# Designing a minibinder against a cupin domain protein

The target is a cupin domain-containing protein from Alphaproteobacteria.

Target sequence: MAMHHQTAADARWRPAFDGVDLAPLNMKDGKGSFLLRFKAGAVCPMHTHPGGEEIYVVSGKGRLNELAIAAGDFIHTPPGESHTLHAETDVLIHVITPEPVVF

Starting minibinder: SIKAFQKLSVEEQKAESRRRLKKLQRYLSPEEYKEQAKRVRRYIKDGDLTKAAPQLAMYLAASPGYDPNQ

In silico complex, binder last:
Amino acid sequence: MAMHHQTAADARWRPAFDGVDLAPLNMKDGKGSFLLRFKAGAVCPMHTHPGGEEIYVVSGKGRLNELAIAAGDFIHTPPGESHTLHAETDVLIHVITPEPVVF
Amino acid sequence: SIKAFQKLSVEEQKAESRRRLKKLQRYLSPEEYKEQAKRVRRYIKDGDLTKAAPQLAMYLAASPGYDPNQ
């Protein structure tokens, strides 16, 4: 089984929401890993993760619902939890979603 | 953009949502497309177009082969 390797320059950024870009990493059928890049002030709308979610904050500061998050933070959201993300600065996060997200 | 989508008429939002759903079929397995089509068609039927738009945008953006410029 070959290693999957992707440099930062190879990231295939495409818009997802207003001020929010997505770059898939290891994605199939809405499952796997990707990057989200927020401009300061941008919002990911309310959504639910039926399989839970793992987030690593690569850079920036923001809020996940009421929770302040910042670079270096790890967040596990349990299955069925709903949240928004509000970027206070430009924000970059790495996301793992075991099941497809629901809006 | 979601703001631009929200400024469309209801009928334009439905049409755009159906167009994006057809486009999504290229990027999902038949099984996953069936599940997403069921969800999005339900959103359209129930008038939940504010849910349909981000659902489609997320799945298109998350598909490795997707090119928003084509």

All structures and binding effects described here come from computation, not from experiment.

## The binder's loops and Tyr59

The first mutant combines L28E and S63I, both in binder loops. Leu28 rests against the target's Asp29, and Ser63 makes a backbone hydrogen bond to the target's Arg14. The pair is predicted to impair binding, so the starting design remains the baseline. Ile63 keeps the backbone bond, but Glu28 puts a negative charge beside Asp29, and the binder's Glu32 now sits close to it too. Repulsion is a plausible cause, though the two mutations cannot be separated.

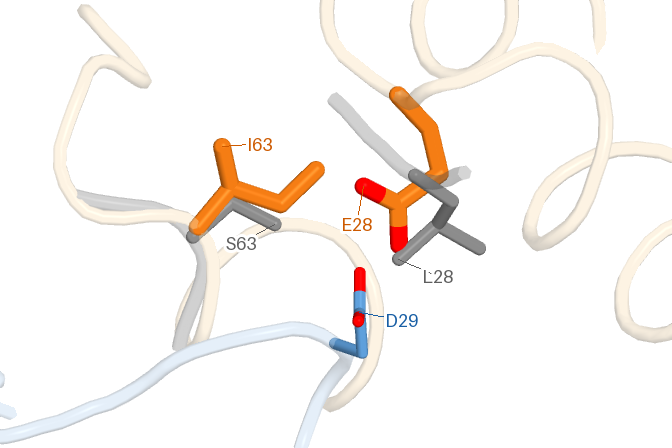
L28E and S63I near the target's Asp29, with old side chains in gray, new ones in orange and target residues in blue. Here and below, any dashes link polar atoms that lie close in one sampled model; the text counts only contacts that most of the models share.

Y59L changes a tyrosine in the binder's fourth helix that lies against the target's Gly30 and Pro100 and hydrogen-bonds to the backbone of Val101. Binding is predicted to be greatly impaired. Leucine only grazes Gly30 and Pro100 and has no hydroxyl to offer. Glycine and proline make a good surface for a flat ring, which a shorter, branched side chain probably cannot cover.

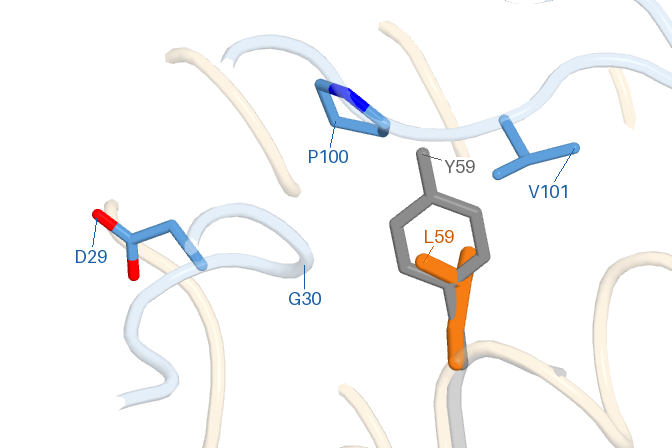
Y59L with the target's Asp29, Gly30, Pro100 and Val101.

L28V and S63V replace the leucine touching the target's Asp29 and the serine bonded to its Arg14. Together they are predicted to impair binding. Val63 preserves the backbone bond, while Val28 hardly reaches Asp29. No charge is added here, so repulsion cannot explain both loop mutants. Losing leucine's packing could, as could putting a branched side chain at position 63.

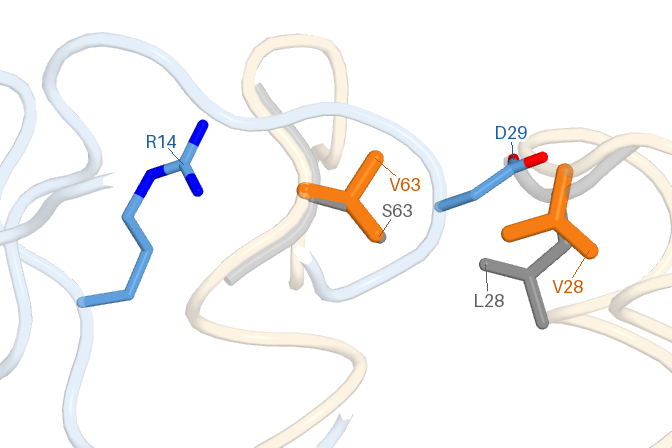
L28V and S63V with the target's Arg14 and Asp29.

A62Q lengthens a fourth-helix residue that touches the target's Leu22. Predicted binding is essentially unchanged, and the mutation is not kept. Glutamine reaches Met27 as well as Leu22, but the binder's Leu28 loses contact with Asp29. There seems to be room here without much reward for filling it.

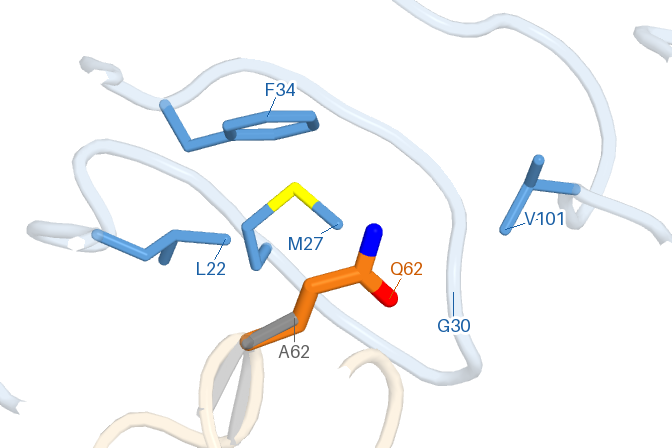
A62Q with the target's Leu22, Met27, Gly30, Phe34 and Val101.

The next mutant pairs S29K with Y59V. The binder's Ser29 hydrogen-bonds to the target's Asp29 through both backbone and side chain, while Tyr59 contacts Gly30, Pro100 and Val101. The mutant is predicted to impair binding severely. It yields no reliable bound structure, so its contacts are unknown. Given Y59L, losing the ring is a likely contributor, but lysine may share the blame.

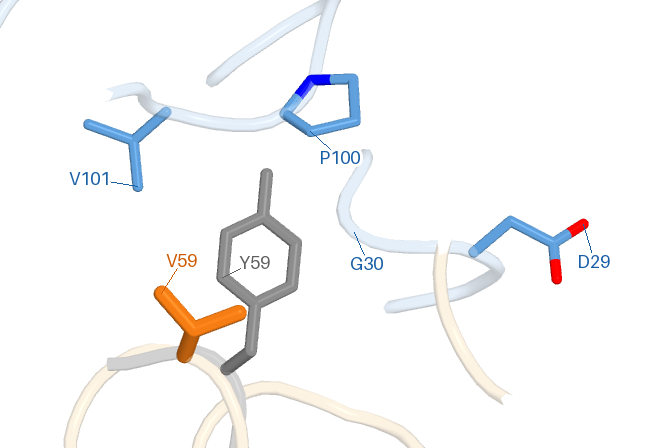
Y59V with the target's Asp29, Gly30, Pro100 and Val101.

## Around the target's Asp29

E32V removes a glutamate in the binder's third helix that sits against the target's Asp29. It makes little difference to predicted binding and is left out. Valine touches the same residue, and taking one acid away from another brings no evident benefit.

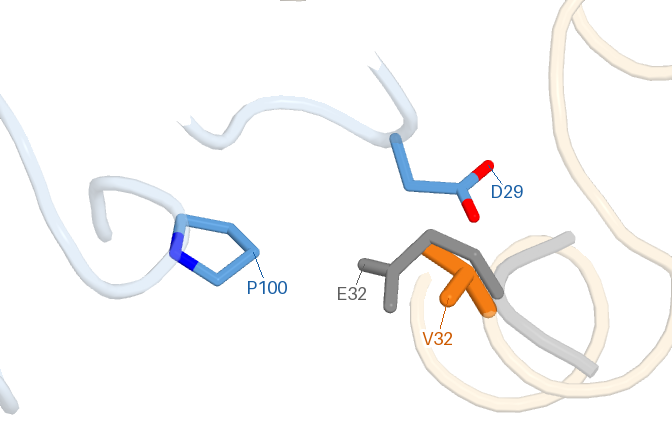
E32V with the target's Asp29 and Pro100.

S29I alone swaps out the binder serine that hydrogen-bonds to the target's Asp29. This is predicted to impair binding. Isoleucine still touches the aspartate, but the hydrogen bonds disappear, as does a backbone bond from the binder's Tyr66 to Arg14. A carboxylate is probably better served by a small hydrogen-bond donor than by a hydrocarbon.

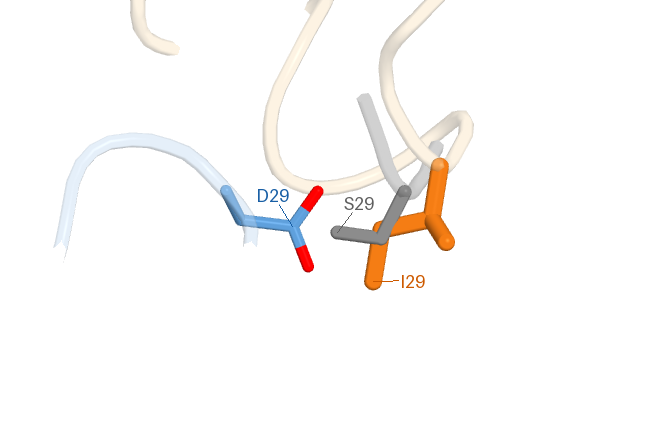
S29I beside the target's Asp29.

## The fourth helix and the target's hydrophobic patch

P54N replaces a binder proline that leans on the target's Phe17 and Phe103. The mutation is predicted to improve binding, and it joins the baseline. Asn54 retains both phenylalanines and also reaches Pro45, although the binder's Ile2 and Lys3 lose their hold on Phe17 and Asp18. The added packing may help, and so may relieving the helix of a proline, which constrains the backbone and has no amide hydrogen.

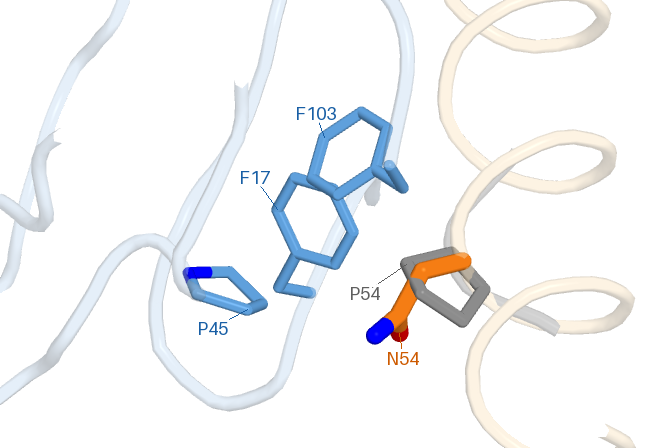
P54N with the target's Phe17, Pro45 and Phe103.

A62Q returns on this new baseline, where Ala62 still touches the target's Leu22. Again predicted binding hardly moves, and alanine stays. This time glutamine trades Leu22 for Met27, while the binder's Leu28 and Met58 slip off Asp29 and Val101, respectively.

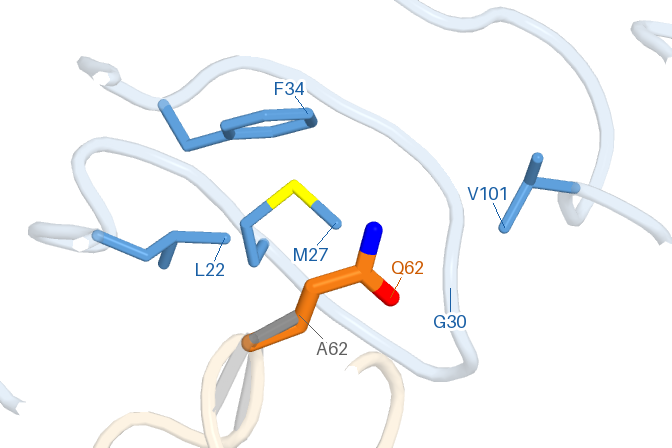
A62Q with the target's Leu22, Met27, Gly30, Phe34 and Val101.

Y59L also gets another try. In the current baseline, Tyr59 covers the target's Gly30 and Pro100 but no longer bonds to Val101. Leucine is predicted to impair binding sharply, and no trustworthy pose emerges. Since the hydrogen bond was already absent, the ring's packing looks like the more important contribution.

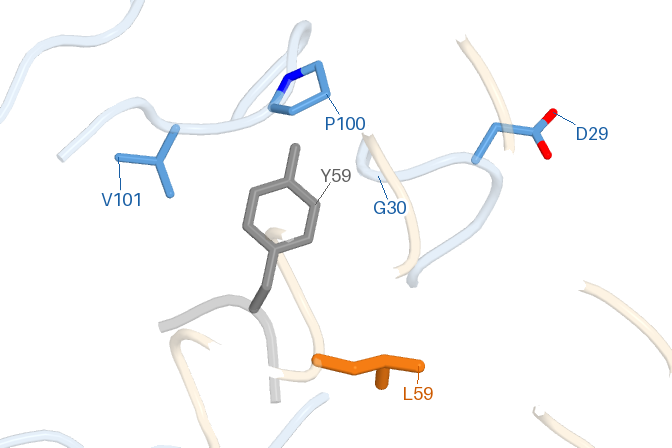
Y59L with the target's Asp29, Gly30, Pro100 and Val101.

A57S and M58F alter neighbors in the fourth helix. Ala57 just brushes the target's Ala16 and Phe17, whereas Met58 nestles among Phe17, Leu22, Phe34, Val101 and Phe103. The double mutant is predicted to improve binding, and both mutations are carried forward. Ser57 only skims Ala16. Phe58 gives up Phe17 but keeps the rest of the patch, and the binder's Ile2 regains its backbone bond to Asp18. A rigid aromatic ring may suit this greasy surface better than flexible methionine, though neither mutation is tested alone.

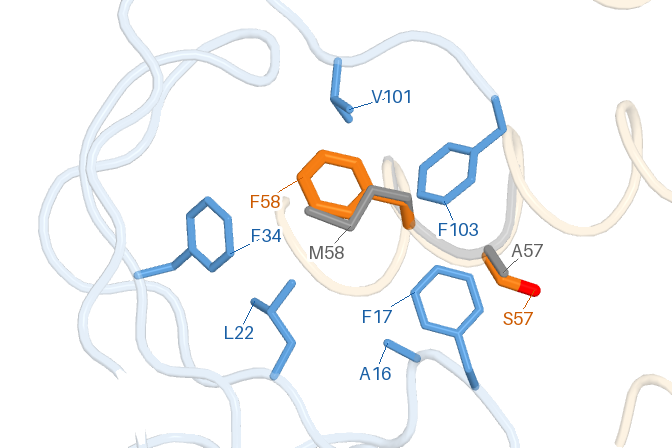
A57S and M58F with the target's Ala16, Phe17, Leu22, Phe34, Val101 and Phe103.

## The second and third helices

E16K reverses a charge in the binder's second helix, at a position with no lasting target contact. Predicted binding stays about level, so the baseline stands. Lysine makes no steady contact either.

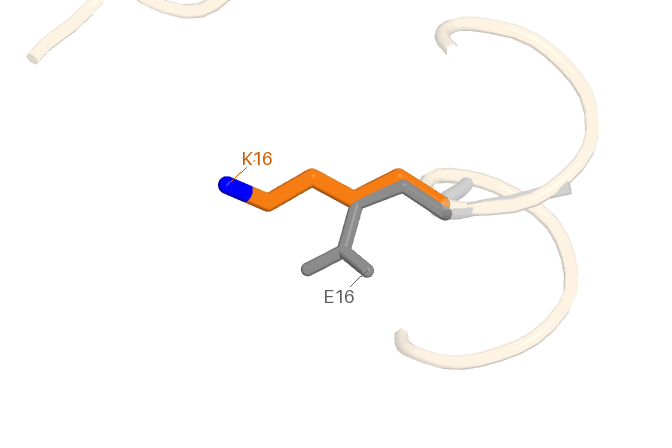
E16K, with no target residue close enough to draw.

E35K makes the same swap in the third helix, where Glu35 also sits clear of the target. The predicted effect on binding is negligible, and it is not adopted. Lys35 finds no partner, suggesting that added positive charge does little this far from the target.

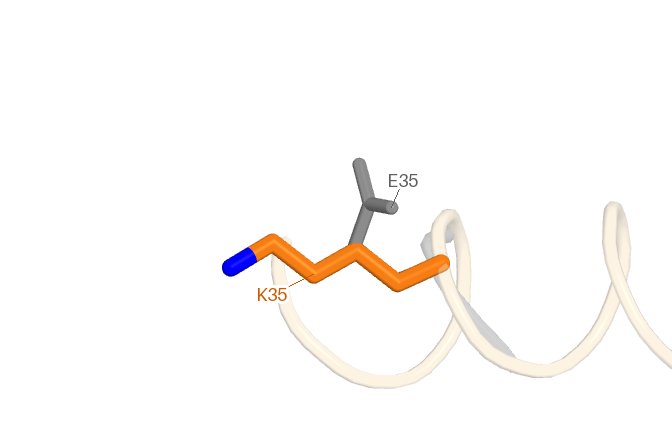
E35K, with no target residue near enough to show.

## The binder's tail and the target's Arg14

Y66Q changes a tyrosine in the binder's final loop that lies against the target's Arg14 and makes a backbone hydrogen bond to it. Glutamine is predicted to impair binding, so tyrosine stays. Gln66 scarcely touches Arg14, the bond is gone, and the binder's Ala61 and Tyr59 lose some packing too. Aromatic rings pair well with arginine's flat, charged group, and this one may steady the whole tail.

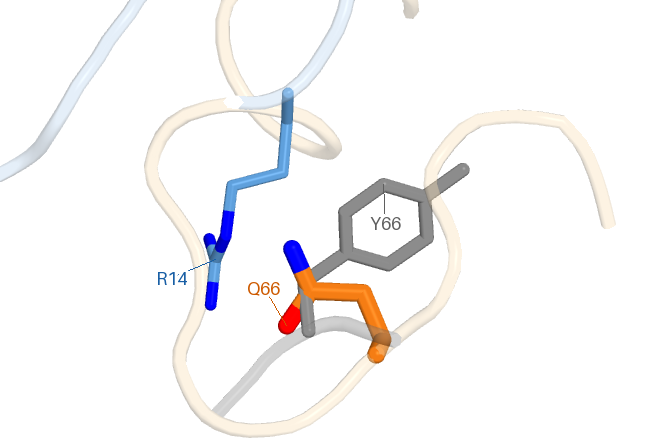
Y66Q beside the target's Arg14.

L60F enlarges a fourth-helix residue that only glances off the target's Arg14. Binding is predicted to be much the same, and leucine is retained. Phe60 gets no better grip, so a ring merely near the arginine appears to add little.

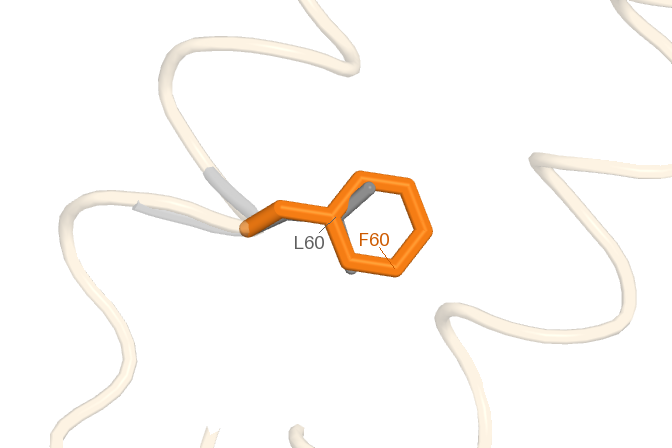
L60F, with no target residue close enough to draw.

Another mutant combines A62Q with G65D. The binder's Ala62 touches the target's Leu22, while Gly65, in the tail, has no steady contact. The combination is predicted to impair binding and is dropped. Gln62 reaches Leu22 and Met27, and Asp65 barely meets Arg12, contacts that do not explain the loss. A62Q was neutral on earlier baselines, so the loop may need glycine's flexibility, but G65D is never isolated.

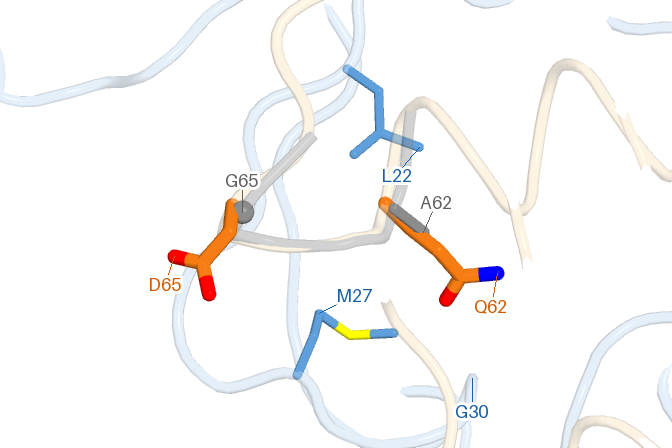
A62Q and G65D with the target's Leu22, Met27 and Gly30.

## What this target wants

The best design carries P54N, A57S and M58F. It is predicted to bind far better than the starting design, and its modelled interface is confident.

Final sequence: SIKAFQKLSVEEQKAESRRRLKKLQRYLSPEEYKEQAKRVRRYIKDGDLTKAANQLSFYLAASPGYDPNQ

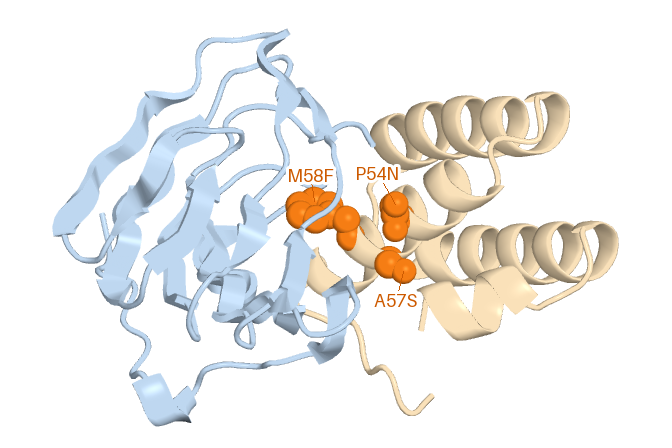
The final complex, with the target in pale blue, the binder in pale orange and the side chains that differ from the start as orange spheres.

The predictions favor an interface built on the binder's fourth helix. Position 58 suits a large hydrophobic side chain against the target's Leu22, Phe34, Val101 and Phe103, with phenylalanine favored when paired with Ser57. Asparagine beats proline at 54, beside Phe17, Pro45 and Phe103. Tyr59, over Gly30 and Pro100, is the most sensitive position tested. The binder's Tyr43 and Gln55 also hydrogen-bond to the backbone at the target's C-terminal end, though neither was varied.

At the edges, the predictions favor a small hydrogen-bonding residue at binder position 29 for the target's Asp29, and tyrosine at 66 against Arg14. Leu28, Ser63 and Gly65 are safest left alone, although the evidence comes only from double mutants. Avoid aliphatic replacements for Tyr59, a hydrophobic residue at 29 and, more tentatively, additional acid beside the target's Asp29. The substitutions tried singly at binder positions 16, 32, 35, 60 and 62 offer no predicted gain.